The target is a CENP-V/GFA domain-containing protein from Cysteiniphilum.

Target sequence: MNNTIYTASCLCGDIKINITAEPIAMLNCHCKDCQKWTGCAYEPAVAFNKSDIQLQGQVNFFDKTSDSGSVVSRGSCANCGGSIINKCTAFDHLYILYAGTIDSENFKHTPLAEIYTRSRMNDHCELENTPQYQGALQR

Starting minibinder, our first baseline: SIFDKFKNIKDRVVMQILILVFALGDPDEEDFEDAIEYLEEEKNEENKEDVEEAIEILKEILEEVKKKQ

Predicted complex (target, then binder):
Amino acid sequence: MNNTIYTASCLCGDIKINITAEPIAMLNCHCKDCQKWTGCAYEPAVAFNKSDIQLQGQVNFFDKTSDSGSVVSRGSCANCGGSIINKCTAFDHLYILYAGTIDSENFKHTPLAEIYTRSRMNDHCELENTPQYQGALQR
Amino acid sequence: SIFDKFKNIKDRVVMQILILVFALGDPDEEDFEDAIEYLEEEKNEENKEDVEEAIEILKEILEEVKKKQ
């Protein structure tokens, strides 16, 4: 039974993702790691339960350990290199996708917050009506 | 691991706060302290057990982070 409500994919189409439920959380992360990983001003992160994600295709993961001891694994398509997915050991039941990879026109990226805004690139401004945190939750 | 204790958290708001702290970035001591404060502000009769558990877990992780400095 396929209860797909959204799909996501990489640039070449080799990674295909079916999503069967709404995300747990959405956020914009401006930290330096997210900037380097995406090559963009920020990461438009969309967190899902792993049980709501069906992924096909080959993903290459790069791991980086945070000072908290959680390992953040960042995945790219093995063919085109497109950034596609995050996971971390702090929440081993979650996958994080990026809003730009979600194909479905009815998906809306509505971040609950912008975090690590101390690293915001100088040509970007705050998203309207969205809480802003200099670090993870630093007001 | 200590992160396995988060699996007992059911409240959506509590889980969202924890995701903000741990999912992408590298939280510092101030982030832990602010997360605890935010959890206290969101506490209500429905979520108080999850809030109290999350705060205890955050304090435990913070102490481990301090030991590594």

All structures here, and the effects of all swaps, are computed predictions rather than measurements.

## Mutant 1: position 26

Problem: Binder Asp26 lies against target Ser66 and Asp67, hydrogen bonding to the latter's backbone despite their like charges. Its own backbone bonds to target Tyr116. What does Asp26 to Met do?

Solution: It is predicted to diminish binding greatly, leaving no reliable placement for the binder. This loop position probably needs a polar side chain.

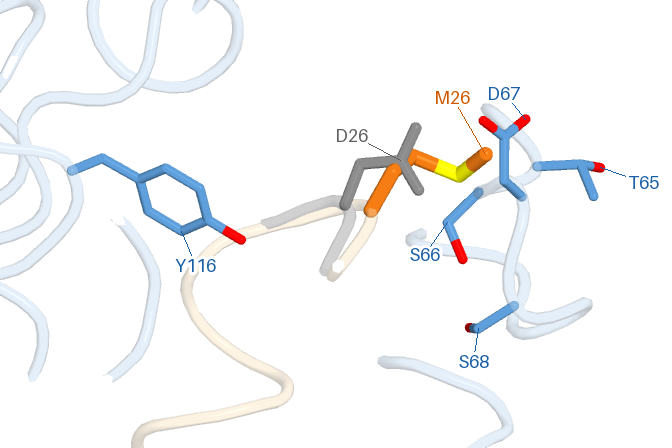
Asp26 to Met, overlaid on the baseline pose, with the old side chain gray, the new orange, and target residues including Ser66, Asp67 and Tyr116 blue. In every panel, a dashed line is a polar contact in that particular model; a bond that most other predictions lack is treated as absent in the text.

## Mutant 2: positions 4 and 27

Problem: Binder Asp4 sits near the like-charged target Asp92, while Pro27 grazes target Ser68 and Tyr116. What follows from Asp4 to Asn with Pro27 to Ser?

Solution: Predicted binding diminishes, although the repulsion goes and Ser27's backbone bonds to target Tyr116. Perhaps the loop misses proline's stiffness, but neither swap is tested alone.

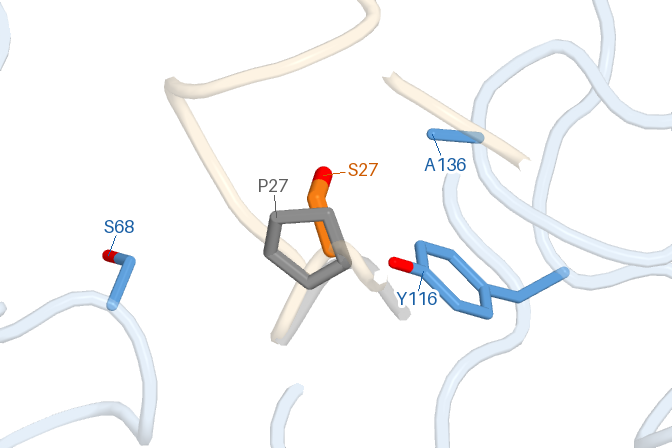
Pro27 to Ser near target Ser68 and Tyr116.

## Mutant 3: positions 12 and 20

Problem: In the binder's second helix, Arg12 bonds to the backbone of target Pro23 and Ile24, and Leu20 meets target Leu27, Leu112 and Leu137. How do Arg12 to Glu and Leu20 to Glu fare?

Solution: The pair is expected to diminish binding, and no dependable pose emerges. Lost hydrogen bonds or a charge among leucines could be responsible.

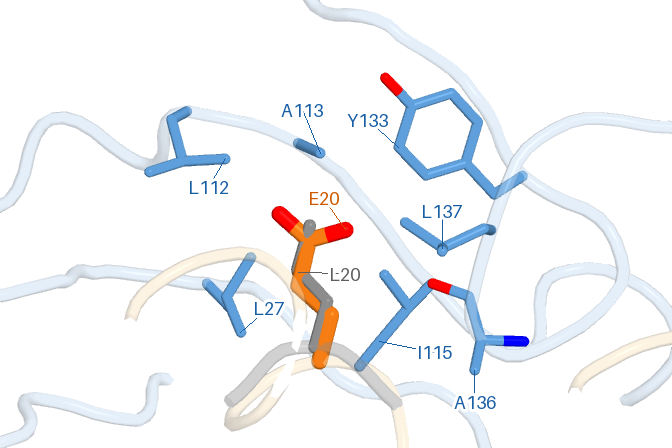
Leu20 to Glu among target Leu27, Leu112 and Leu137.

## Mutant 4: position 3

Problem: Phe3, in the binder's first helix, covers target Ser68, Gly69, Ser70 and Ala90. What about Phe3 to His?

Solution: Modelled binding diminishes, and the pose becomes uncertain. A smaller, more polar ring may cover this patch less well.

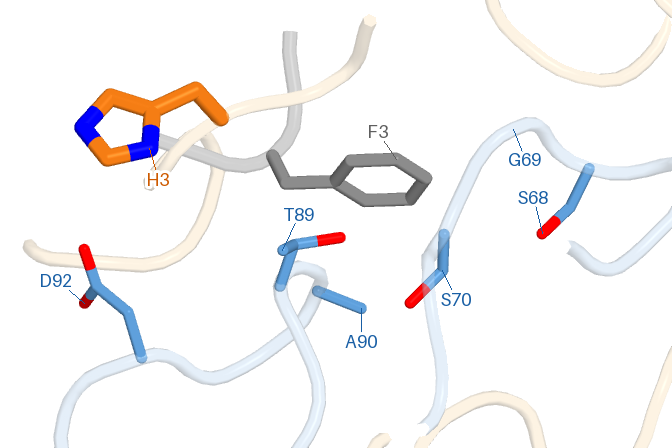
Phe3 to His, overlaid on the baseline pose, near target Gly69, Ser70 and Ala90.

## Mutant 5: positions 30 and 38

Problem: In the binder's third helix, Glu30 touches target Gln138, and Tyr38 touches target Leu137 and Arg139. What comes of Glu30 to Leu with Tyr38 to Asp?

Solution: Predicted binding is essentially unchanged, so the baseline stays. Leu30 still meets target Gln138, and Asp38 forms a salt bridge with target Arg139, possibly offsetting the lost ring.

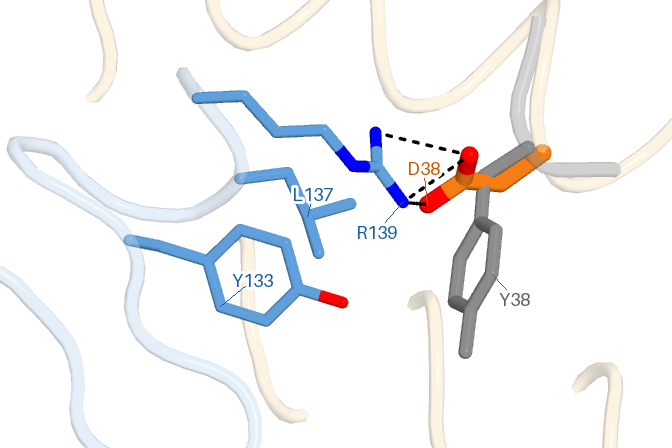
Tyr38 to Asp beside target Leu137 and Arg139.

## Mutant 6: positions 20 and 21

Problem: Binder Leu20 nestles among three target leucines and shares one, Leu137, with binder Val21. How does the site take Leu20 to Trp and Val21 to Gln?

Solution: Binding is predicted to diminish sharply, with no trustworthy pose. Tryptophan may be too bulky, or glutamine too polar.

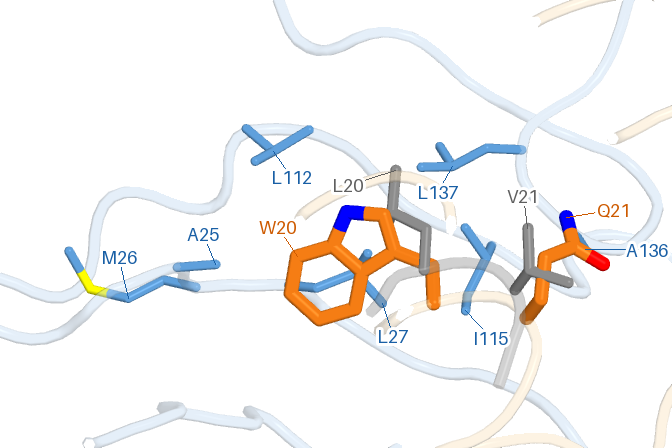
Leu20 to Trp and Val21 to Gln near target Leu27, Leu112 and Leu137.

## Mutant 7: position 15

Problem: Met15, in the binder's second helix, rests against target Phe91. What happens with Met15 to Arg?

Solution: Computed binding diminishes greatly, and the binder cannot be placed with confidence. A charge probably disrupts the nonpolar cluster around that ring.

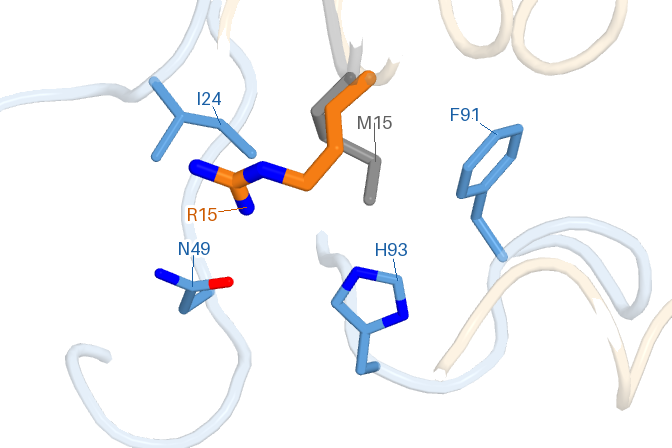
Met15 to Arg beside target Phe91 and His93.

## Mutant 8: positions 24 and 26

Problem: The binder's loop sets Leu24 against target Leu27, Cys29, Cys34, Glu43 and Ile96, and Asp26 against target Ser66 and Asp67. What do Leu24 to Trp and Asp26 to Gln bring?

Solution: They are predicted to diminish binding. Trp24 reaches target Ala45 and Ile115 and bonds to Glu43, while Gln26 keeps the old hydrogen bonds. Yet binder Phe3, Arg12 and Ile19 lose contacts, suggesting that the larger side chains shift the binder.

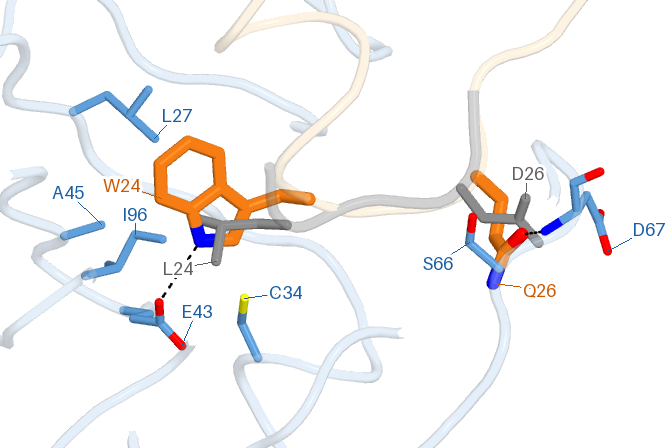
Leu24 to Trp and Asp26 to Gln near target Glu43, Asp67 and Ile96.

## Mutant 9: position 20

Problem: Binder Leu20 faces target Leu27, Leu112 and Leu137. What does Leu20 to Met change?

Solution: It is predicted to boost binding, and joins the baseline. Met20 keeps those neighbors and adds target Tyr133, probably because its flexible, unbranched chain reaches farther.

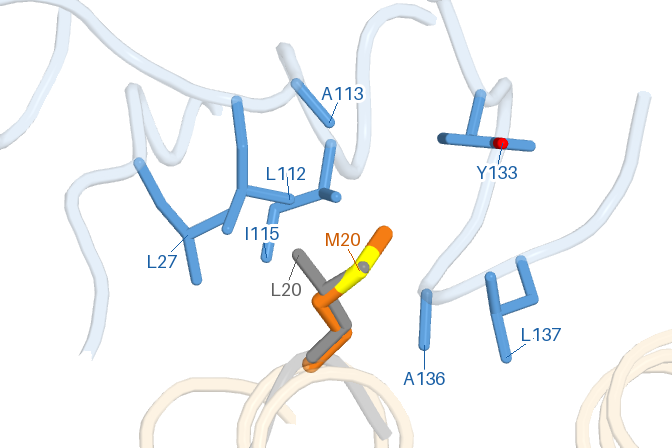
Leu20 to Met among target Leu27, Leu112, Tyr133 and Leu137.

## Mutant 10: positions 3 and 28

Problem: Binder Phe3 covers target Gly69, Ser70 and Ala90, and the loop's Asp28 bonds to target Gln138. How do Phe3 to Met and Asp28 to Lys fare?

Solution: Expected binding diminishes. Met3 moves to target Thr89, Lys28 pairs with target Asp67, and binder Lys7 loses its salt bridge to target Asp92. The new contacts apparently fail to replace the old.

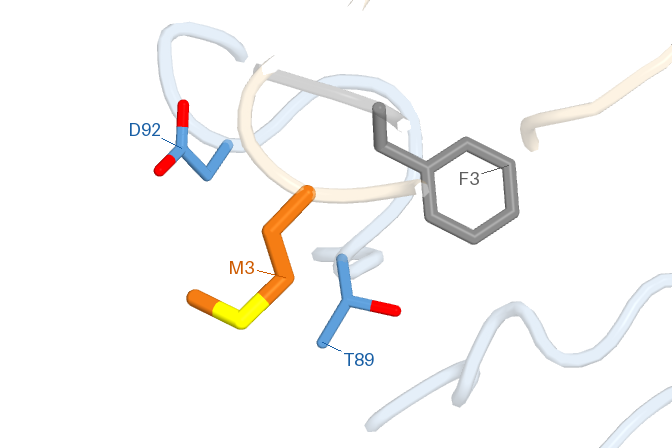
Phe3 to Met, with the old binder overlaid on the new pose, near target Thr89 and Asp92.

## Mutant 11: position 20

Problem: Binder Met20 spans the three target leucines and Tyr133. What about Met20 to Val?

Solution: This diminishes predicted binding. Val20 picks up target Ala136 but loses Leu112 and Tyr133, so it is probably too short.

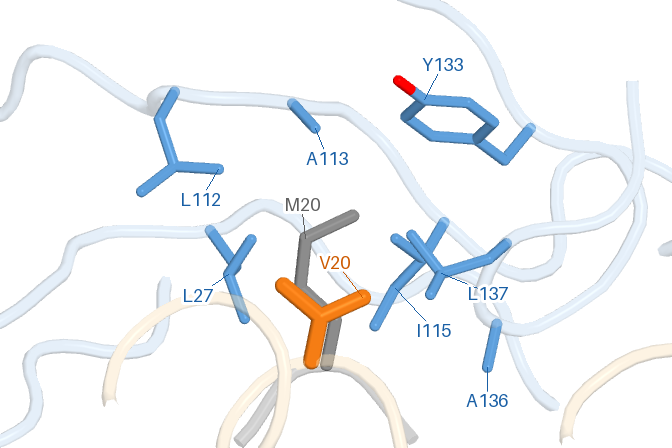
Met20 to Val near target Leu112, Tyr133 and Ala136.

## Mutant 12: position 18

Problem: Leu18, in the binder's second helix, leans on target Phe91. What follows from Leu18 to Lys?

Solution: Modelled binding diminishes steeply. Lys18 still touches the ring, but binder Met15 no longer does. Charge again seems ill suited to this cluster.

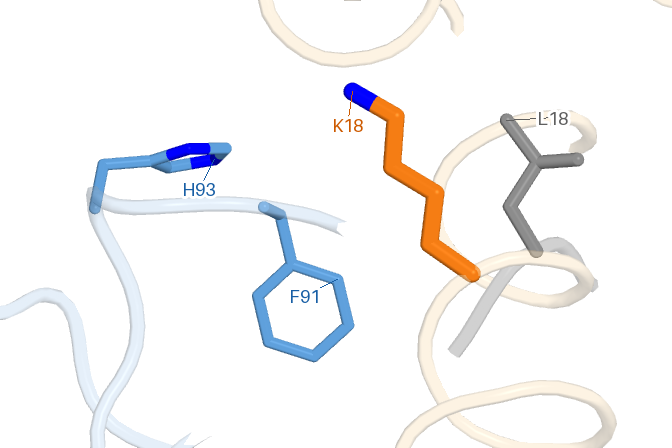
Leu18 to Lys beside target Phe91 and His93.

## Mutant 13: positions 6 and 61

Problem: Binder Phe6 contacts target Phe91, while Ile61, in the fourth helix, just brushes target Ser68. What do Phe6 to Met and Ile61 to Val do?

Solution: Together they boost predicted binding, and both enter the baseline. Met6 retains target Phe91, and Val61 settles against target Ser68. Slimmer side chains may allow a closer fit, though neither can take the credit alone.

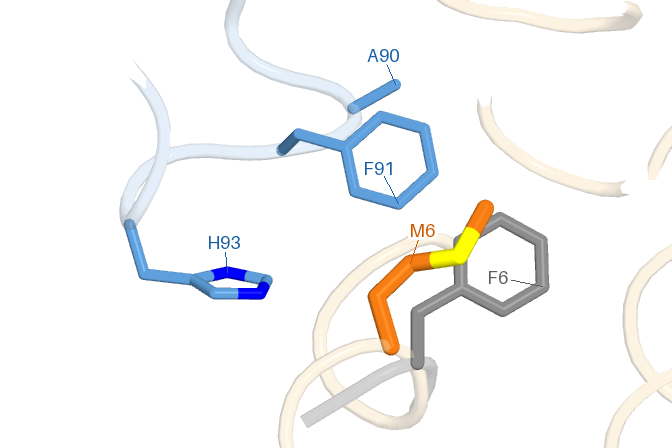
Phe6 to Met beside target Ala90 and Phe91.

## Mutant 14: position 20

Problem: Binder Met20 still touches the three target leucines and Tyr133. On this baseline, what does the reversal, Met20 to Leu, do?

Solution: It is predicted to diminish binding greatly. Leu20 trades target Tyr133 for Ala113. Reaching the tyrosine again seems important, although the contacts hardly explain so large a drop.

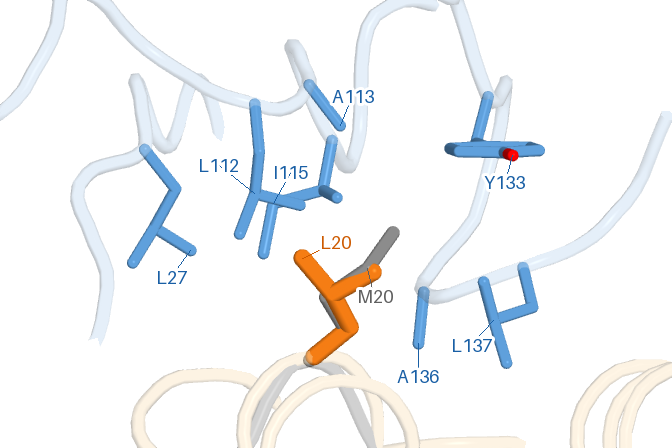
Met20 to Leu near target Leu112, Ala113 and Tyr133.

## Mutant 15: positions 26 and 30

Problem: Binder Asp26 now lies near target Asp33 and Asp67, and binder Glu30 touches target Gln138. What comes of Asp26 to Asn with Glu30 to Lys?

Solution: A boost in binding is predicted, and both swaps join the baseline. Asn26 bonds to target Asp33 while keeping the bonds to Asp67 and Tyr116, and Lys30 still meets target Gln138. Relief of charge repulsion is a plausible reason, but the swaps are not separated.

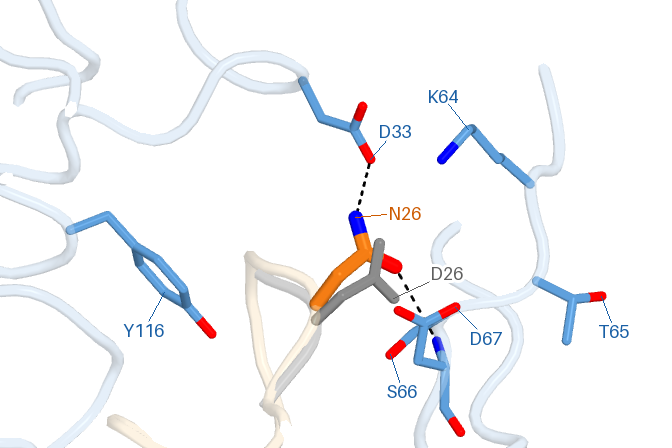
Asp26 to Asn among target Asp33, Asp67 and Tyr116.

## Mutant 16: position 23

Problem: Ala23, ending the binder's second helix, lightly contacts target Val72, Cys88 and Ile96. How does Ala23 to Leu fare?

Solution: Computed binding diminishes. Leu23 presses against target Ile96, but binder Arg12 loses its bonds to target Pro23 and Ile24. The added bulk may lever the helix away.

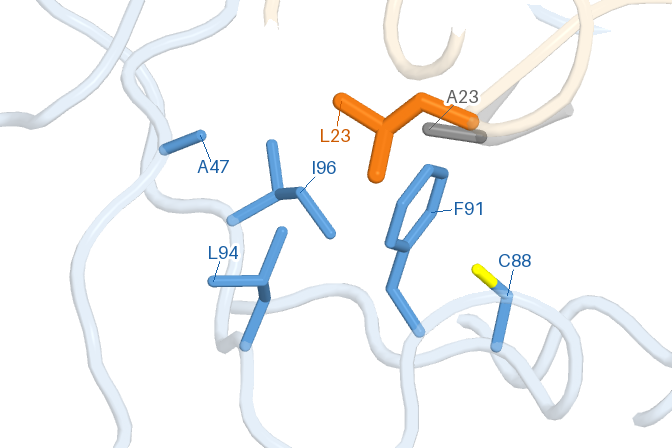
Ala23 to Leu near target Cys88 and Ile96.

## Mutant 17: positions 24 and 41

Problem: Binder Leu24 touches target Cys29, Cys34 and Ile96, and binder Glu41 forms a salt bridge with target Arg139. What about Leu24 to Glu with Glu41 to Ser?

Solution: Binding is expected to diminish. Glu24 pairs with target Arg74 and bonds to Asn86, but leaves Cys29 and Ile96 and sits near the like-charged Glu43. Ser41 finds no lasting partner. Either swap could carry the cost.

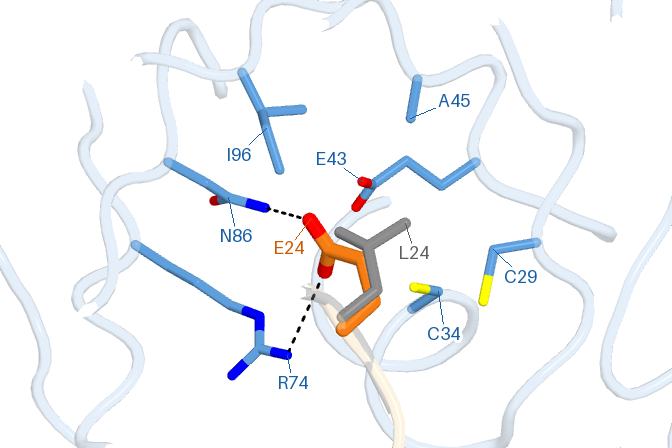
Leu24 to Glu among target Glu43, Arg74 and Asn86.

## Mutant 18: positions 22 and 23

Problem: Binder Phe22 lies across target Ser68, Ala90 and Phe91, and binder Ala23 skims target Val72, Cys88 and Ile96. What follows from Phe22 to Ile with Ala23 to Lys?

Solution: Predicted binding diminishes greatly, with no reliable pose. Losing the ring, forcing a long charged chain into a tight space, or both may explain it.

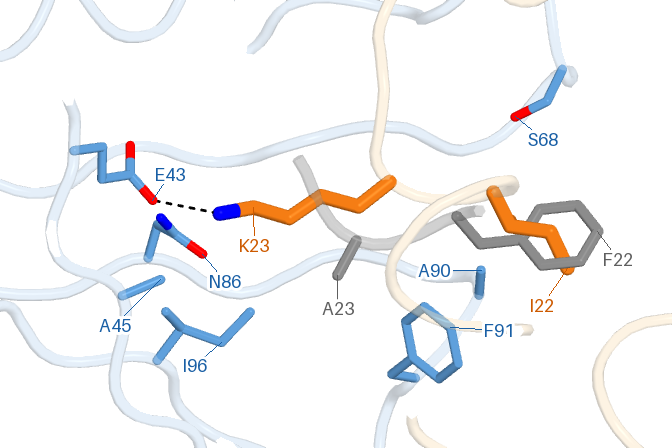
Phe22 to Ile and Ala23 to Lys near target Ala90, Phe91 and Ile96.

## What the predictions favor

The best design is mutant 15, with far stronger predicted binding than the start. It carries Phe6 to Met, Leu20 to Met, Asp26 to Asn, Glu30 to Lys and Ile61 to Val.

Final sequence: SIFDKMKNIKDRVVMQILIMVFALGNPDEKDFEDAIEYLEEEKNEENKEDVEEAIEILKEVLEEVKKKQ

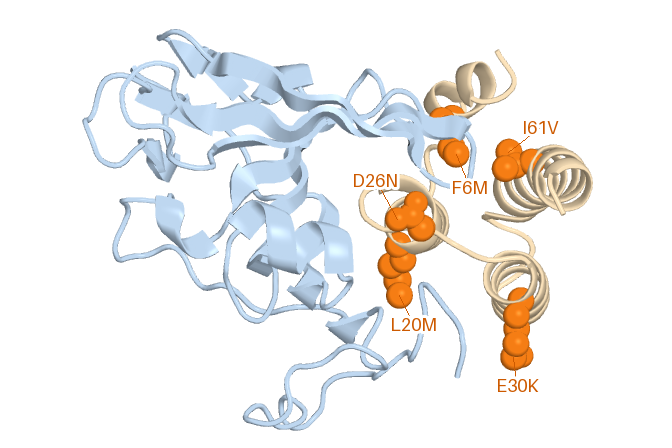
The final complex, with the target pale blue, the binder pale orange and the changed side chains as orange spheres.

The predictions favor a nonpolar collar around target Phe91, built from binder Met6, Met15, Leu18, Ile19 and Phe22, with Phe3 alongside. The best-supported single choice is methionine at binder position 20, long enough to reach target Tyr133. A small Ala23, a nonpolar Leu24 and a neutral, polar Asn26 also appear preferred, though the evidence for the last two comes from paired swaps. Around this core, binder Arg12, Gln16 and Asp31 hydrogen bond to the target's backbone, and Glu41 pairs with target Arg139. Binder positions 30 and 38 look more tolerant.

The predictions argue against positive charge at binder positions 15 and 18, histidine at 3, shorter branched chains at 20, extra bulk at 23 and methionine at 26.